# Editing a nanobody against a dinitrogenase cofactor biosynthesis protein

The target is a bacterial dinitrogenase iron-molybdenum cofactor biosynthesis domain-containing protein.

Target sequence: MKICLPTEGKNGLSEVVHNHFGSAKYFTIYDTSLKLIEIIKNDNEHHEHGSCNPVGSISKYNIDAIMTNGMGRRAVQKLNDDGIKVYLLDGNTVNEAIKNFETNKLTELTSENACGGHGCH

Starting nanobody, numbered sequentially: QVQLQESGGGLVQPGGSLRLSCAASGLSIELSALSWYRQAPGKERELVATTSPVPDTTQYADSVKGRFTISRDNAKNTVSLQMNSLKPEDTAVYYCNLRGLRYGELEQYWGQGTQVTVSS

Co-folded model of the target and the binder:
């Protein structure tokens, strides 16, 4: 299972998670089967705020889930349509978020409980 | 090009100690899983110890638990194997192994090996 976390930098497990998936400078991808991580830059660094397809930066990595502190209903539905689950991010660092995931302490965002608009953070 | 170079092997008496080292070049080990394998003459290669960047992922073969310790030094880009209380059964060529992800694909690399001989 491959889980994508938005991060502020490239420091691996100790790195600080970012609150908003689409505006993260980096993504840290955790493979739960291999117990390995990979760090990628968000290709959208050259795009305007709130624009572009942040999912495009990770599409080739066959992601099963992402983590975020909030996401609009439309974005959640688009991810779910692509077979990608969305979880509420829990923890301040990548390591904390991974540990909370592995203990099954995560809340799934759905179109029913997601934010109704862009200001829902 | 990724390369792994082992060192620290040699001849030692039973009960003695050795420290193996593996220097990696061409890739940072910070995000990699690192392992030591060994192969005795006429036997299949076996896992001795493994560790990954994720905490609490260090594992040892039962035959070496409590005697061997794997460690990594990300600043020096090295992985080490401290071998204590060595037995003749530990005689083998020891290989360093590195596994990492690149574009979501597993990549694996091997060192050339270093001989460890435990003999009275």

All structures and binding effects here come from computation, not experiment.

## Step 1: S52->Q and Y103->V

Problem: In the nanobody's CDR2, S52 hydrogen-bonds to the backbone of target K35. In CDR3, Y103's backbone bonds to target E38. What do these edits do?

Solution: The variant ranks far worse and cannot be placed reliably on the target. Either edit could be responsible. The starting design remains the current lead.

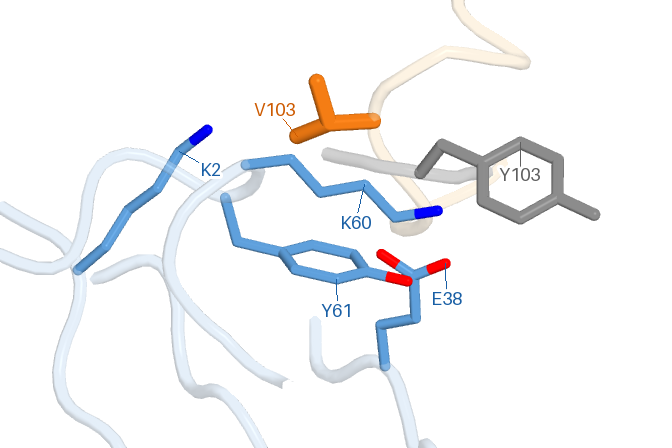
Y103->V overlaid on the earlier pose near target K2, E38, K60 and Y61, with the old side chain gray, the new one orange and target residues blue. These views use one predicted model apiece and draw its polar contacts as dashes; the discussion ignores those that don't recur across predictions.

## Step 2: Y103->I

Problem: Y103 bonds to target E38 through its backbone. How does isoleucine fare here alone?

Solution: Predicted binding is far weaker, with no dependable pose, and the edit is dropped. Isoleucine, like valine, branches at its beta carbon, which may disfavor the loop shape that bond needs.

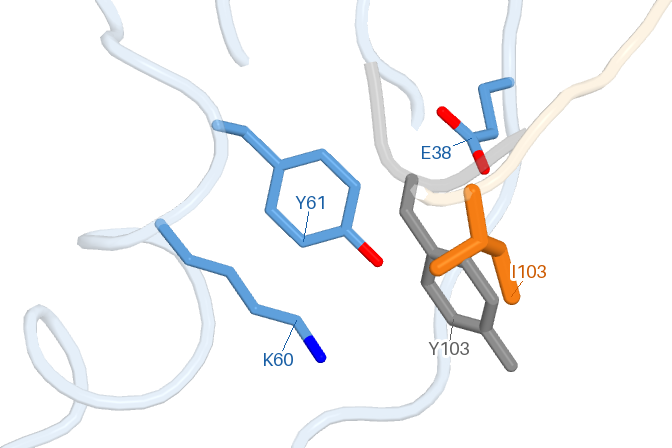
Y103->I overlaid on the earlier pose near target E38, K60 and Y61.

## Step 3: L31->I, S32->M, G100->Y and G104->E

Problem: In CDR1, L31 rests against target I37 and I39. S32 and G100 graze target L36, while G104's backbone bonds to target K2 and E38. What follows?

Solution: The design ranks worse and is set aside, its placement uncertain. Glutamate might be repelled by target E38, but no edit is isolated.

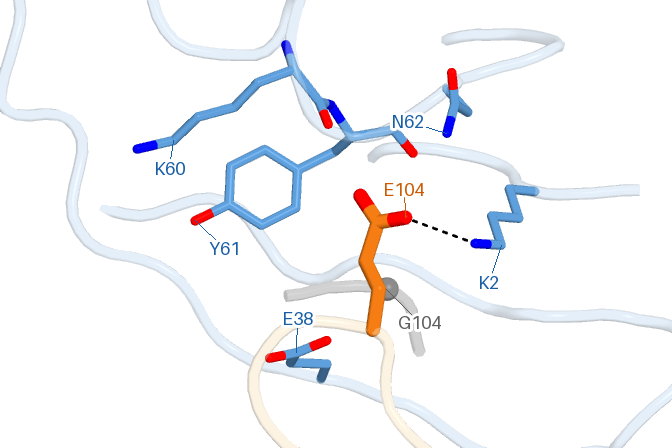
G104->E near target K2, E38, K60 and Y61.

## Step 4: L31->F and L106->Y

Problem: L31 meets target I37 and I39, and L106 in CDR3 brushes target L34 and L36. What happens with aromatic rings at both?

Solution: The pair is predicted to bind more weakly, so the current lead stands. Without a trustworthy pose, the cause is unclear.

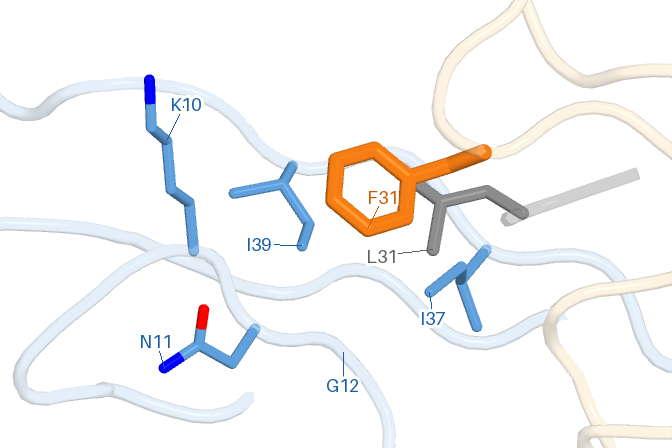
L31->F near target G12, I37 and I39.

## Step 5: P55->L and Y103->N

Problem: P55 in CDR2 lies against target L13 and N95, and Y103's backbone bonds to target E38. How does this pair compare?

Solution: It ranks better and becomes the current lead. L55 reaches I98, K99 and E102 on a target helix, while N103 keeps the backbone bond. V54 gains target K35 and L36, and L101 gains target I37. Broader nonpolar packing plausibly helps, though the edits' shares cannot be separated.

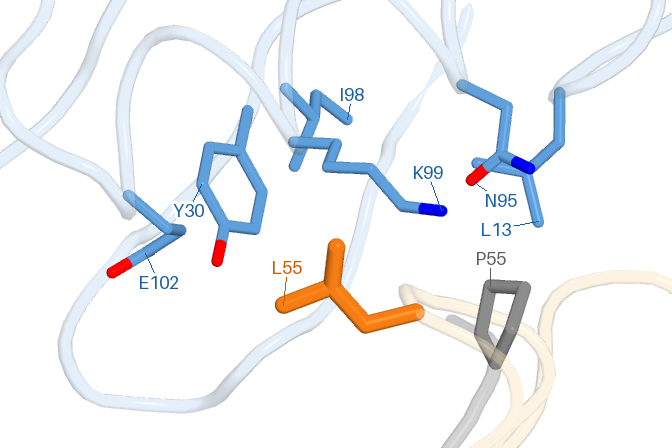
P55->L near target L13, N95, I98, K99 and E102.

## Step 6: P53->E and N103->T

Problem: P53 in CDR2 contacts target L13, and N103's backbone bonds to target E38. What is the effect?

Solution: The variant is predicted to bind far more weakly and is discarded. No reliable pose emerges. Threonine is also beta-branched, though a charge beside nonpolar L13 could equally be the trouble.

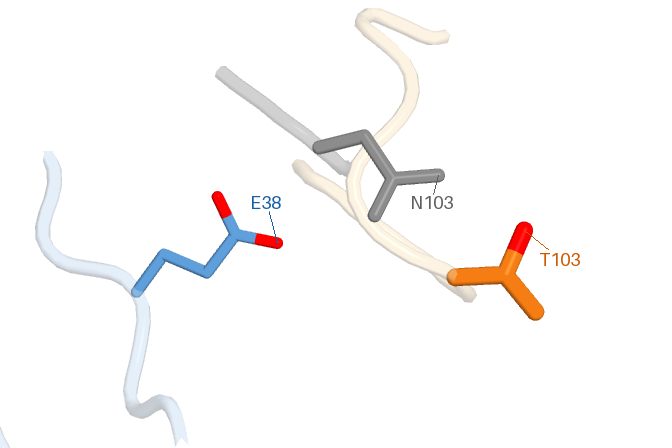
N103->T overlaid on the earlier pose near target E38.

## Step 7: S52->L, V54->L, L55->T and L106->I

Problem: S52 bonds to target K35, and V54 nestles among target L13, Y30, K35, L36 and I98. L55 meets the target helix, and L106 meets target L34. How do these edits fare?

Solution: They rank far worse, leaving the current lead in place. The pose is uncertain, but leucine may crowd position 54, and threonine may cover less of the helix.

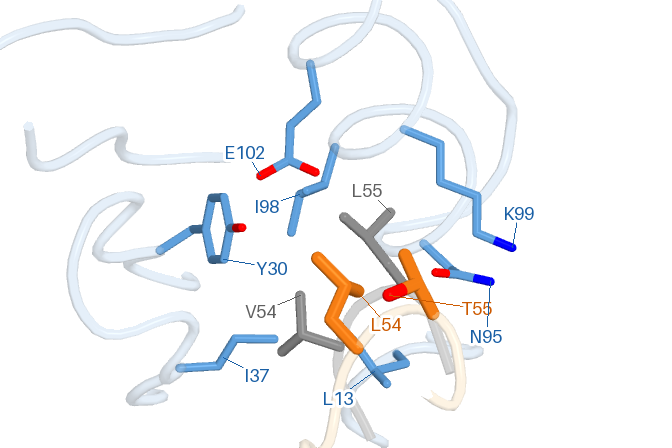
V54->L and L55->T near target L13, Y30, I98, K99 and E102.

## Step 8: L31->E, V54->M, G104->W and L106->F

Problem: L31 touches target I37 and I39, V54 sits by target Y30 and I98, G104 bonds to target K2 and E38, and L106 touches target L34. What results?

Solution: Far weaker binding is predicted, and nothing is kept. The variant has no convincing placement. A charge against isoleucines and tryptophan's bulk in place of glycine are both plausible causes.

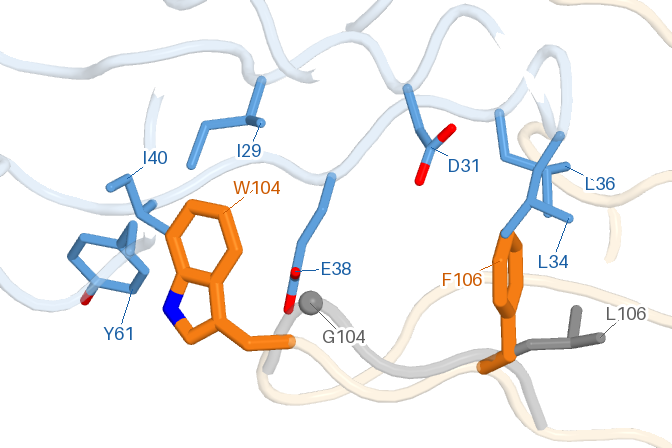
G104->W and L106->F overlaid on the earlier pose near target I29, L34, L36, E38 and Y61.

## Step 9: R102->H

Problem: R102 in CDR3 only skims target E38. What does histidine change?

Solution: The ranking is about the same, and the current lead keeps arginine. Histidine makes similarly faint contact, suggesting that arginine's charge contributes little here.

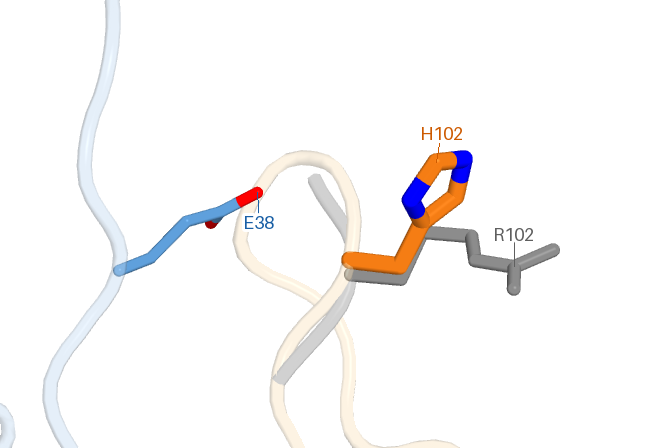
R102->H near target E38.

## Step 10: S52->F

Problem: S52 hydrogen-bonds to the backbone of target K35, which phenylalanine's side chain cannot do. What does the swap bring?

Solution: This design is predicted to bind more tightly and becomes the current lead. F52 lies against K35, and P53 gains target L36, although L101 loses target I37. A ring along lysine's hydrocarbon stem apparently outweighs the lost bond.

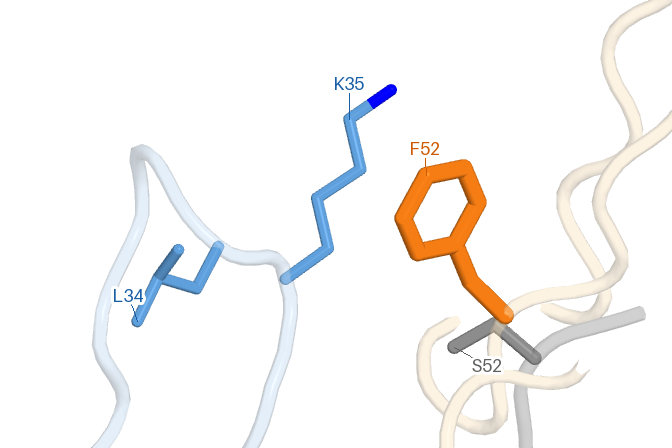
S52->F near target L34 and K35.

## Step 11: A33->I, P53->A, R102->H and N103->G

Problem: A33 in CDR1 grazes target L36, which P53 contacts more fully. R102 skims target E38, and N103's backbone bonds to it. What is the net effect?

Solution: Predicted binding is essentially unchanged, so the edits are not adopted. I33 picks up L36 as A53 loses it, perhaps an even trade. H102 stays peripheral, and G103 keeps the bond without a side chain.

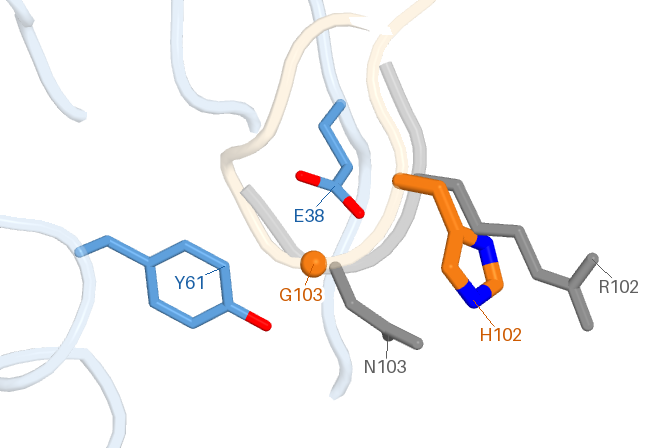
N103->G and R102->H near target E38 and Y61.

## Step 12: L31->F and F52->M

Problem: In the current lead, L31 contacts target I37 and F52 contacts target K35. How do the replacements compare?

Solution: The variant ranks worse and is dropped. F31 reaches target G12, I37 and I39, and M52 still meets K35, so the contacts do not explain the decline.

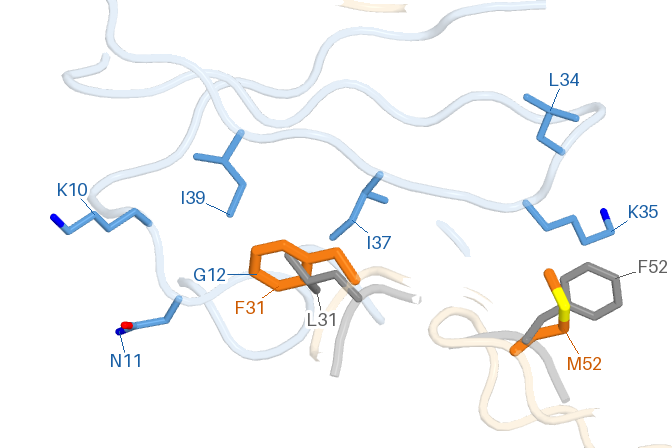
L31->F and F52->M near target G12, K35, I37 and I39.

## Step 13: S32->T, F52->H, G100->F and G104->A

Problem: S32 and G100 brush target L36, F52 rests on target K35, and G104's backbone now bonds only to target E38. What happens?

Solution: Tighter binding is predicted, and all four edits enter the current lead. A104 bonds through its backbone to target K2 and E38 and fits against target K2, I29 and Y61. H52 retains K35, L101 regains target I37, and T32 and F100 remain marginal. Alanine's methyl may fill a small hollow, but it is not tested alone.

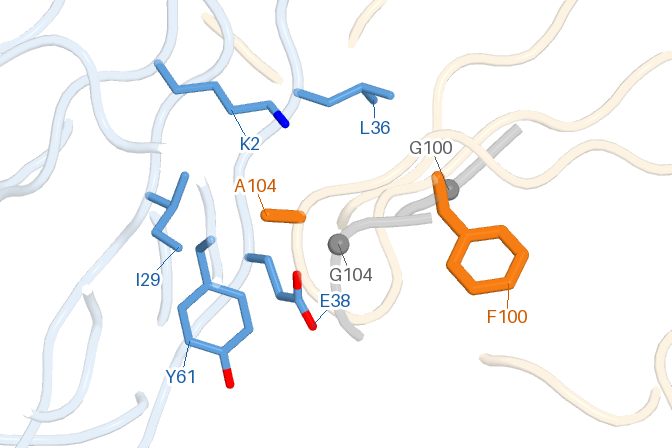
G104->A and G100->F near target K2, I29, L36, E38 and Y61.

## Step 14: R99->Y and N103->F

Problem: R99 in CDR3 lightly touches target L34 and L36, and N103's backbone bonds to target E38. What do aromatic replacements do?

Solution: They rank worse, and the current lead holds. Y99 settles against L36 and F103 keeps the bond, but L101 loses target I37 and A104 loses its packing with target K2 and I29. The loop may have shifted.

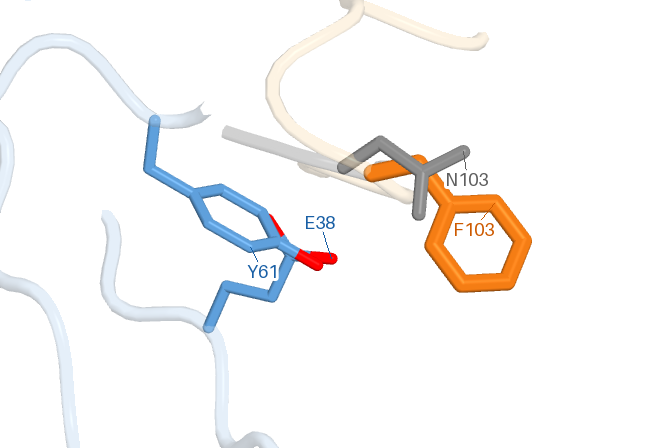
N103->F near target E38 and Y61.

## Step 15: L31->Y and N103->G

Problem: L31 lies against target I37 and I39, and N103's backbone bonds to target E38. How does this combination fare?

Solution: It is predicted to bind far more weakly and is not kept. Y31 retains both isoleucines and adds a hydrogen bond to the backbone of target G12, while G103 keeps its bond. However, A104 loses its bond to target K2 and its contact with target I29. Either edit might unseat CDR3.

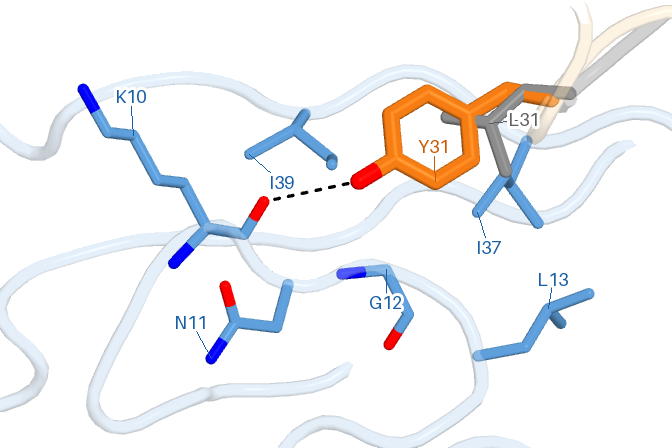
L31->Y near target G12, I37 and I39.

## The resulting design

The best design comes from step 13. It ranks far better than the start and has a confidently predicted interface, carrying S32->T, S52->H, P55->L, G100->F, Y103->N and G104->A.

Final sequence: QVQLQESGGGLVQPGGSLRLSCAASGLSIELTALSWYRQAPGKERELVATTHPVLDTTQYADSVKGRFTISRDNAKNTVSLQMNSLKPEDTAVYYCNLRFLRNAELEQYWGQGTQVTVSS

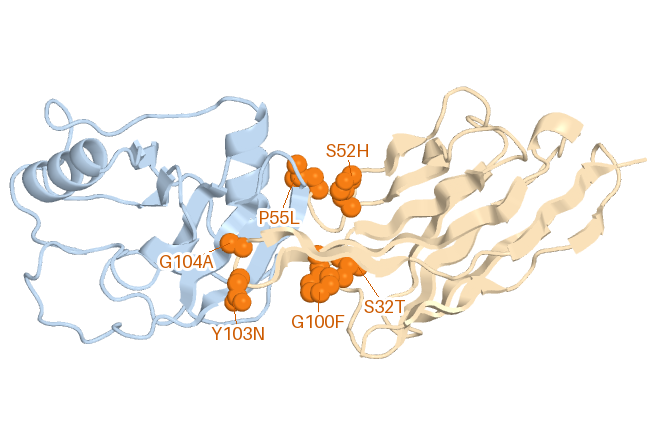
The final complex, with the target pale blue, the binder pale orange and side chains that differ from the start as orange spheres.

## What this target wants

The predictions favor nonpolar packing along the target strand from K35 to I39, anchored by backbone hydrogen bonds from CDR3.

In CDR1, they favor L31 against target I37 and I39. Every variant replacing it ranks worse, though always alongside other edits. In CDR2, they favor a ring at 52 against target K35, with phenylalanine supported by an isolated edit and histidine by a group. P53 covers target L36, compact V54 fits by target Y30 and I98, and L55 reaches the helix.

In CDR3, L101 spans target L36 to E38, and L106 covers target L34. Position 103 bonds to target E38 through its backbone, with asparagine in the best design. At 104, small alanine suits the space by target K2, I29 and Y61.

The predictions argue against beta-branched residues at 103 and, less directly, against bulk or negative charge at 104, longer side chains at 54 and charges facing nonpolar patches. Extra contacts are not enough, especially when CDR3 loses its hold near target K2 and I29.